# Binder variants against the Enterobacteriaceae immunity MXAN-0049 protein domain-containing protein

Target sequence: MTLDSCKFFVINFKPGGEGFPHYIDKEYTPELPTFNIHTALPELTVFCDHYTLRTTVDNLAGDYYPLDDLASDEMLSLCSALSVDYFNVPLSIELSDGREVSKHYNLFYLKKYLSIIDKDKSEYEIDDFITDDETVYCSKINRFIIKENLCDHLFFCTDIGKPVCSSDFKERFTKQGLVGIDFMAIDNNYKYDEWDN

Starting minibinder: MSKEAKKEAKGNVLDMMQRPVEEVEKMRDKNEEKIVDAAKEDADGVIDFLEFQKDHLEKAKEAKPSHEEKVDALKEILDDAIEEVKKLQ

The predicted pose of the binder on its target:
Amino acid sequence: MTLDSCKFFVINFKPGGEGFPHYIDKEYTPELPTFNIHTALPELTVFCDHYTLRTTVDNLAGDYYPLDDLASDEMLSLCSALSVDYFNVPLSIELSDGREVSKHYNLFYLKKYLSIIDKDKSEYEIDDFITDDETVYCSKINRFIIKENLCDHLFFCTDIGKPVCSSDFKERFTKQGLVGIDFMAIDNNYKYDEWDN
Amino acid sequence: MSKEAKKEAKGNVLDMMQRPVEEVEKMRDKNEEKIVDAAKEDADGVIDFLEFQKDHLEKAKEAKPSHEEKVDALKEILDDAIEEVKKLQ
Repeated sequence: MTLDSCKFFVINFKPGGEGFPHYIDKEYTPELPTFNIHTALPELTVFCDHYTLRTTVDNLAGDYYPLDDLASDEMLSLCSALSVDYFNVPLSIELSDGREVSKHYNLFYLKKYLSIIDKDKSEYEIDDFITDDETVYCSKINRFIIKENLCDHLFFCTDIGKPVCSSDFKERFTKQGLVGIDFMAIDNNYKYDEWDN
Repeated sequence: MSKEAKKEAKGNVLDMMQRPVEEVEKMRDKNEEKIVDAAKEDADGVIDFLEFQKDHLEKAKEAKPSHEEKVDALKEILDDAIEEVKKLQ
């Protein structure tokens, strides 16, 4: 019953010192399309082939910024190796002092939206005016039992509105020295409250 | 409101609660033209949509009182948008 026995993990951004800011101010050229990632990705043809991101942060050093939709080339390579279903657009990064970032970054969006909660075995609450057969938005989860036979390695988990990854993804991310996120095991101690995120 | 509109409104609230207020203000400013265009087609519908988001934000404050400052700031942003839409009527 250790962390090593858990099959799936919630991904959270890990803020820290230089390169891991709590907030990344973002100005895109050309302008990004408007959409709500919690509901769906837009038609992908609305994205340009490249964007420039201008920001006043001192540096970017993380490999995945889930709240900012940014991922390094190294993160993309890991995703491809595990057949993760994603969409990306390469970025040029402009820092305020003209310094170059050490990594190449991309806009990064997960294309696979999954509900993984076992409704029969789990303890949870839902918002009754939003729930349907395909979409489960939980307001609270007290016991998160995951459906059997889930083979995906990284996806957008609609139950909690966050990225979720397999243990294999987590192990490879860590062994490759990728940084910038924390992994929270979906085990017997995991609790979710939509307003604590 | 339709079921689809309610899903969109909740998604917007979750997104706002995950971002710094300063970022939400910036997004509101960038989206002003779109809001005005939508309001010219259906101002009452836009107001209803914004009011629904405010009501949902109140649930966040009720669920966790430590959210009060952020929720109040976000509701003010939505109130400003509602006032602008009302000027178009």

Nothing here has been measured: the structures and the effects on binding are all computed predictions.

## Mutant 1: lysine 10 to asparagine, glutamate 23 to tryptophan, phenylalanine 52 to methionine

For predicted binding, these substitutions in the starting binder are highly detrimental. Originally, binder Lys10 forms salt bridges with target Asp127 and Glu194, Glu23 pairs with target Lys26, and Phe52 rests on target Phe129. The mutant cannot be placed reliably on the target. Lost charge pairing is a plausible cause, though no single substitution can be blamed.

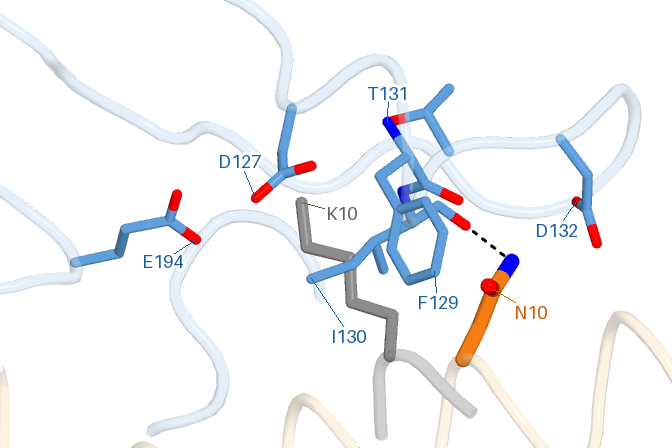
Lysine 10 to asparagine, with the old side chain gray, the new one orange, and target residues including Asp127 and Glu194 blue. The close-ups each come from a single predicted structure, whose polar contacts are dashed; the text goes by what most predictions agree on, which may be fewer bonds.

## Mutant 2: proline 20 to valine, glutamate 23 to aspartate

When this pair enters the best design so far, still the starting one, modelled binding is greatly weakened. Binder Pro20 and Glu23 both lie against target Tyr23, whereas the mutant has no dependable binding mode. Valine may loosen the binder's loop, or the shorter aspartate may miss target Lys26.

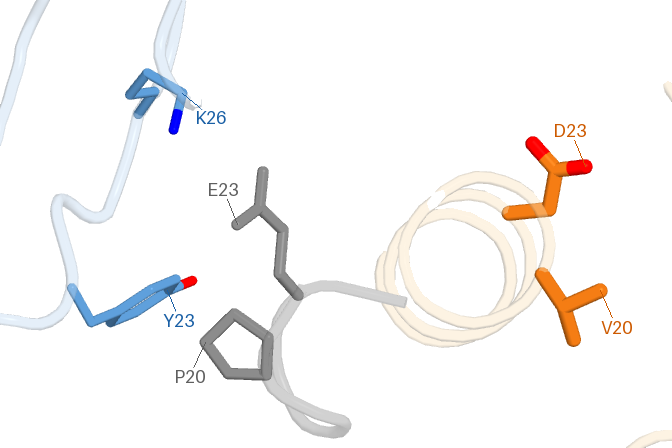
Proline 20 to valine and glutamate 23 to aspartate, overlaid on the earlier pose beside target Tyr23 and Lys26.

## Mutant 3: proline 20 to alanine, alanine 60 to phenylalanine

Here the substitutions sharply lower predicted binding. Binder Pro20 loses the ring that meets target Tyr23, while the small Ala60, which touches target Trp195, becomes bulky. Crowding is possible, but the mutant's placement is too uncertain to show it.

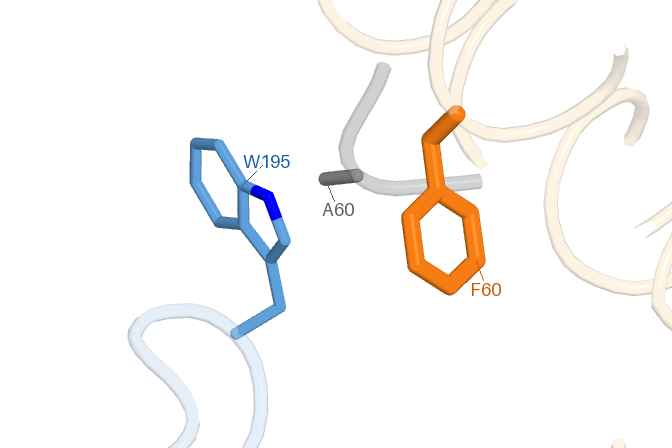
Alanine 60 to phenylalanine, overlaid on the earlier pose beside target Trp195.

## Mutant 4: proline 20 to leucine, lysine 26 to tyrosine, alanine 60 to lysine

The computed interaction with the target suffers badly. Binder positions 20 and 60 change again, and binder Lys26 gives up the amine that bonds to the backbone of target Lys26. No trustworthy complex emerges, so disturbed packing at target Tyr23 or Trp195 is only an inference.

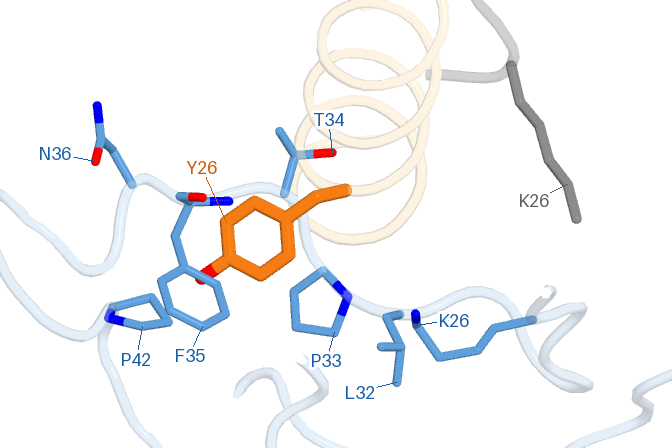
Lysine 26 to tyrosine, overlaid on the earlier pose with target residues including Lys26, Thr34 and Phe35.

## Mutant 5: lysine 6 to valine, asparagine 12 to serine

For expected binding, this pair is detrimental. Binder Lys6 lies along target Phe129, and binder Asn12 hydrogen-bonds to target Asn36. Both replacements are shorter and may not reach these partners, although the new contacts remain undetermined.

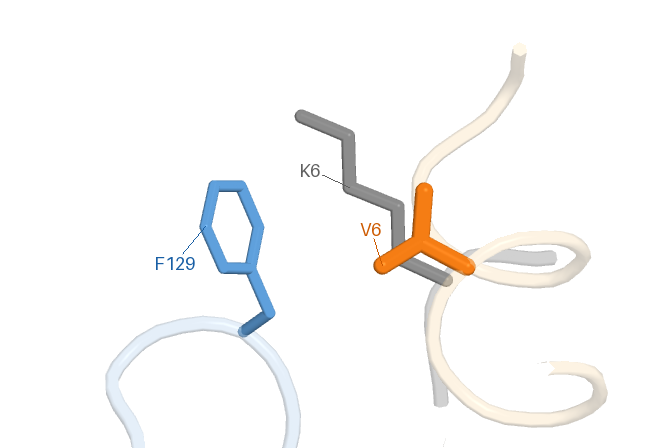
Lysine 6 to valine beside target Phe129.

## Mutant 6: glutamate 8 to leucine, proline 20 to phenylalanine

With these substitutions in the best design so far, predicted binding is weakened. Binder Glu8 has a backbone hydrogen bond with target Asn36, which leucine could in principle keep. That casts some suspicion on losing Pro20 beside target Tyr23, but there is no reliable complex to check.

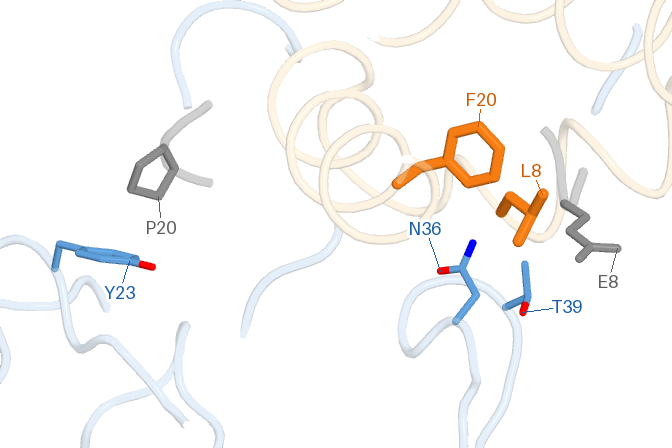
Glutamate 8 to leucine and proline 20 to phenylalanine, overlaid on the earlier pose with target Tyr23, Asn36 and Thr39.

## Mutant 7: lysine 10 to methionine, methionine 17 to tyrosine, arginine 19 to methionine

Here the three substitutions lower modelled binding severely. Replacing binder Arg19 removes a like charge near target Lys26, yet no convincing placement results. Methionine cannot reproduce the salt bridges of binder Lys10, and tyrosine may fit target Trp195 less well than the flexible Met17.

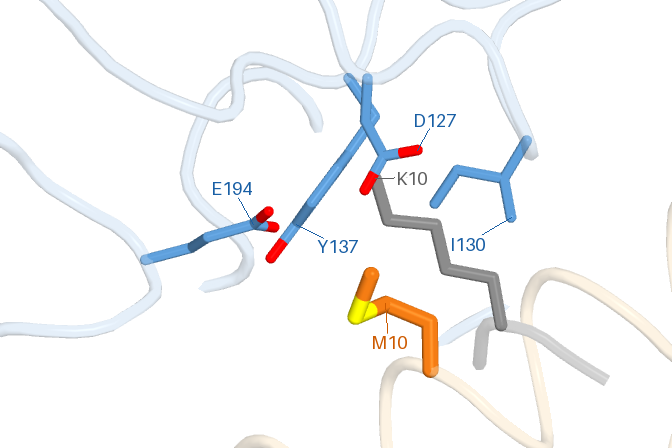
Lysine 10 to methionine among target Asp127, Ile130, Tyr137 and Glu194.

## Mutant 8: glutamate 23 to aspartate, lysine 34 to isoleucine

The predicted interaction is essentially unaffected, and the starting design stays. Binder Asp23 still touches target Tyr23, losing both the salt bridge to target Lys26 and the like-charge approach to Asp68. Binder Ile34 trades a hydrogen bond with target Thr34 for packing, while gains and losses elsewhere may cancel. Tolerance of aspartate here points toward the proline substitution as the problem in mutant 2.

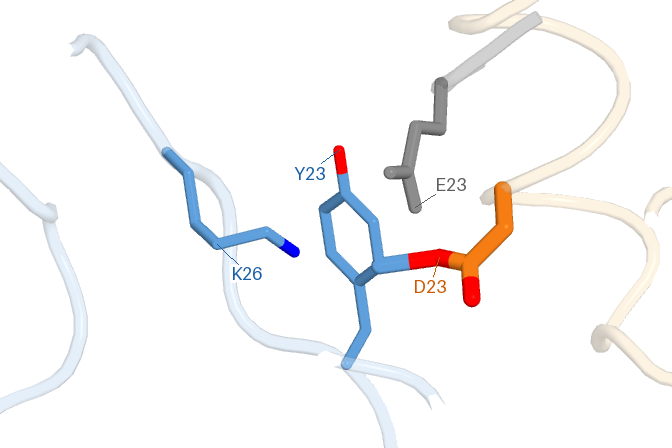
Glutamate 23 to aspartate beside target Tyr23 and Lys26.

## Mutant 9: glycine 11 to glutamine, methionine 17 to lysine

For computed binding, this pair is strongly detrimental. Binder Gly11 only grazes target Asn36 and His38, and Met17 leans on target Trp195. Glutamine may lack room, and lysine brings charge to a hydrophobic contact, but the mutant's arrangement is too doubtful to confirm either idea.

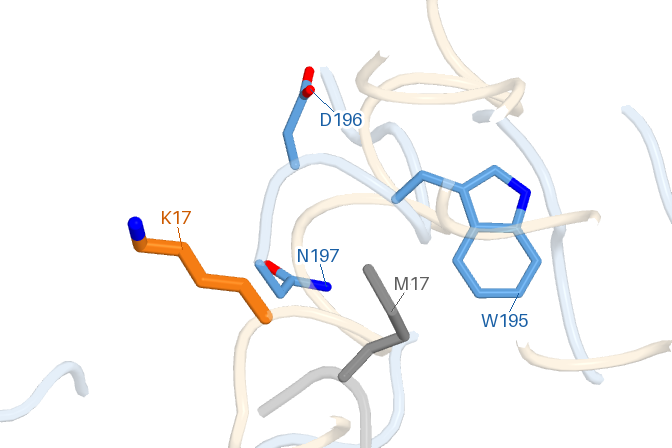
Methionine 17 to lysine, overlaid on the earlier pose beside target Trp195, Asp196 and Asn197.

## Mutant 10: lysine 3 to arginine, lysine 26 to phenylalanine, histidine 67 to lysine

When these substitutions are introduced, predicted binding is improved, and all three carry forward. Binder Arg3 hydrogen-bonds to the backbone of target Asp128 and Thr131, a loop that lysine merely brushes. Binder Phe26 exchanges a hydrogen bond for packing against target Asp25 and Lys26. Binder Lys67 loses histidine's hydrogen bond and packing with target Trp195. The gains, including a salt bridge from binder Lys34 to target Glu31, appear to outweigh the losses.

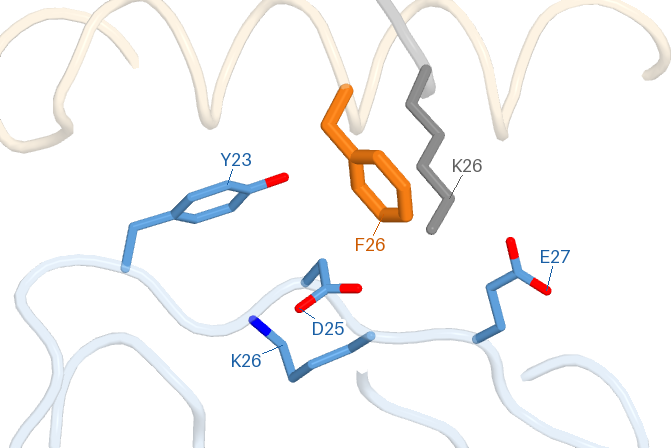
Lysine 26 to phenylalanine among target Tyr23, Asp25, Lys26 and Glu27.

## Mutant 11: lysine 34 to alanine, alanine 63 to glutamate

Here the pair raises expected binding, giving a new best design so far. Binder Ala34 drops lysine's bonds to target Glu31 and Thr34, and Glu63 makes no lasting contact, so the local changes do not explain the gain. Elsewhere, binder Phe49 gains packing against target Phe129, while binder Val13 leaves target Trp195.

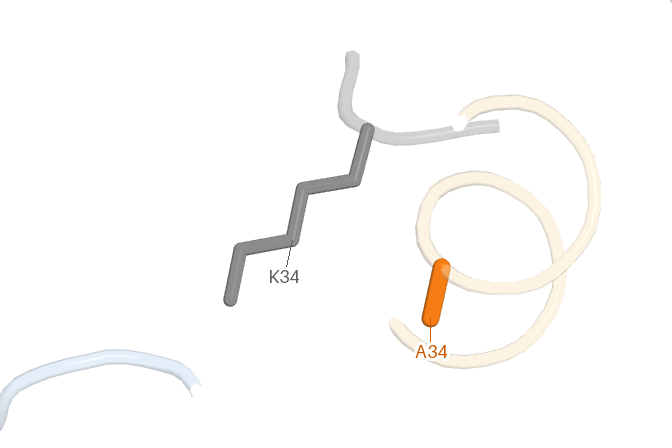
Lysine 34 to alanine, with the old binder overlaid on the new pose and no target residue near enough to draw.

## Mutant 12: alanine 34 to lysine, lysine 59 to glutamate

The modelled interaction benefits greatly, and both substitutions are kept. Restored binder Lys34 pairs again with target Glu31. Binder position 59, previously without a stable contact, now lies against target Trp195, despite the like charge of nearby Glu194. Binder Lys10 and Val13 also gain contact with that tryptophan, and Leu14 with target Tyr137. Fuller packing may contribute, but neither substitution is tested alone.

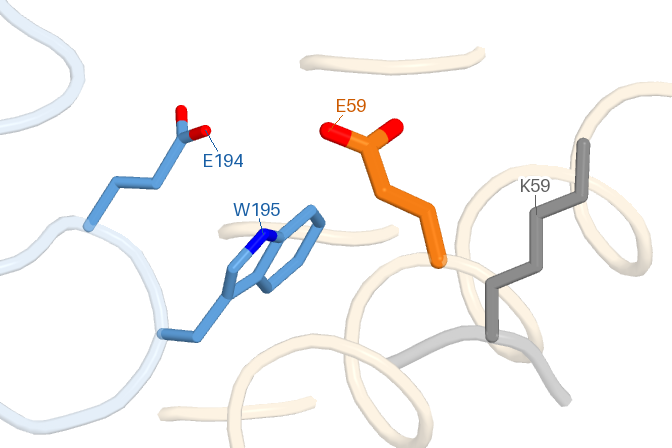
Lysine 59 to glutamate beside target Glu194 and Trp195, with the old binder overlaid on the new pose.

## Mutant 13: lysine 10 to asparagine, glycine 11 to lysine

For predicted binding, this pair is very damaging. In the best design so far, binder Lys10 bridges target Asp127 and Glu194 while touching Phe129, Ile130 and Trp195. The mutant finds no credible binding position. Asparagine probably lacks the necessary charge and reach, and a lysine one position along does not rescue it.

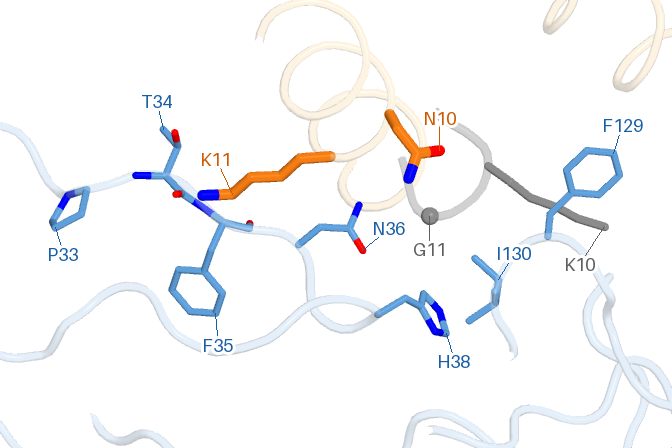
Lysine 10 to asparagine and glycine 11 to lysine, overlaid on the earlier pose near target Asn36, His38, Phe129 and Ile130.

## Mutant 14: asparagine 12 to proline, valine 71 to isoleucine

When these substitutions enter the best design so far, computed binding is greatly weakened. Binder Pro12 loses asparagine's hydrogen bond to target Asn36. Binder Ile71 newly reaches target Trp195, but the binder shifts and its Lys10 loses packing against target Asp127, Phe129 and Trp195. Proline, lacking a backbone amide hydrogen, plausibly distorts the first helix.

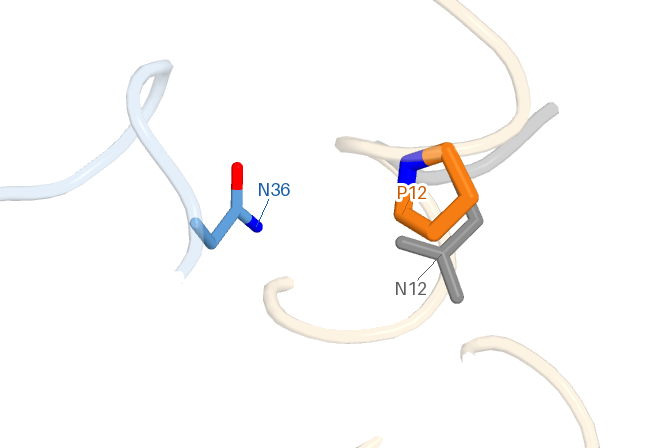
Asparagine 12 to proline beside target Asn36.

## Mutant 15: arginine 3 to lysine, histidine 56 to leucine

Here the pair keeps predicted binding about steady and is not retained. Binder Lys3 loses arginine's hydrogen bonds to the target backbone, while Leu56 meets target Phe129 as histidine does. Either those bonds add little or leucine compensates for them.

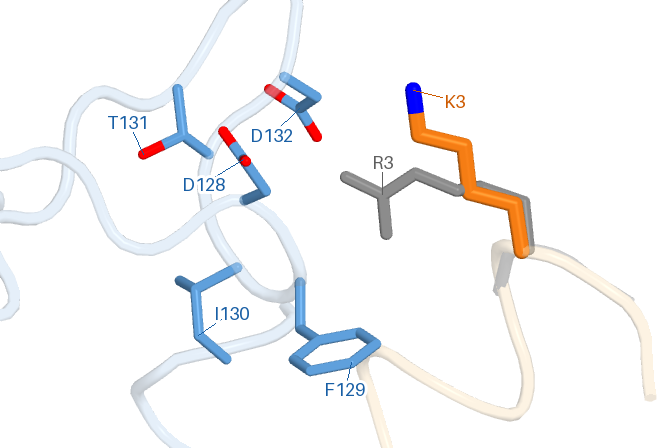
Arginine 3 to lysine beside target Asp128 through Asp132.

## The best design overall

Mutant 12 ranks highest and is predicted to bind far better than the start. It carries lysine 3 to arginine, lysine 26 to phenylalanine, lysine 59 to glutamate, alanine 63 to glutamate and histidine 67 to lysine. In its confidently modelled interface, binder Glu63 touches target Trp195 and binder Lys67 pairs with target Asp196.

Final sequence: MSREAKKEAKGNVLDMMQRPVEEVEFMRDKNEEKIVDAAKEDADGVIDFLEFQKDHLEEAKEEKPSKEEKVDALKEILDDAIEEVKKLQ

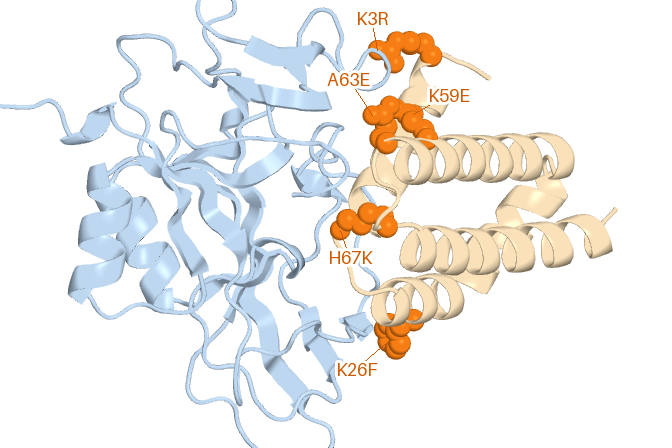
The whole final complex, with the target pale blue, the binder pale orange and side chains that differ from the start as orange spheres.

## What this target wants from a binder

The predictions favor packing around three aromatic residues in the target's loops. Trp195 is surrounded by the binder's hydrophobic Val13, Leu14 and Met17, its small Ala60, and Glu59 and Glu63. Target Phe129 meets binder Lys6, Phe52 and His56, while target Tyr23 meets binder Pro20, Glu22 and Glu23.

They also favor long, positive side chains facing the target's acids, especially binder Lys10 between Asp127 and Glu194. Binder lysines 7, 30, 34, 64 and 67 add salt bridges, although position 34 tolerates uncharged residues. Binder Phe26 against target residues 25 to 27 belongs to a favorable combination, and Arg3 may be dispensable.

The predictions argue against replacing binder Lys10, Met17 or Pro20, enlarging Gly11 or Ala60, or exchanging Asn12 for serine or proline. Every mutant combines substitutions, so these preferences are inferences, best supported where losses recur most often, at Lys10 and Pro20.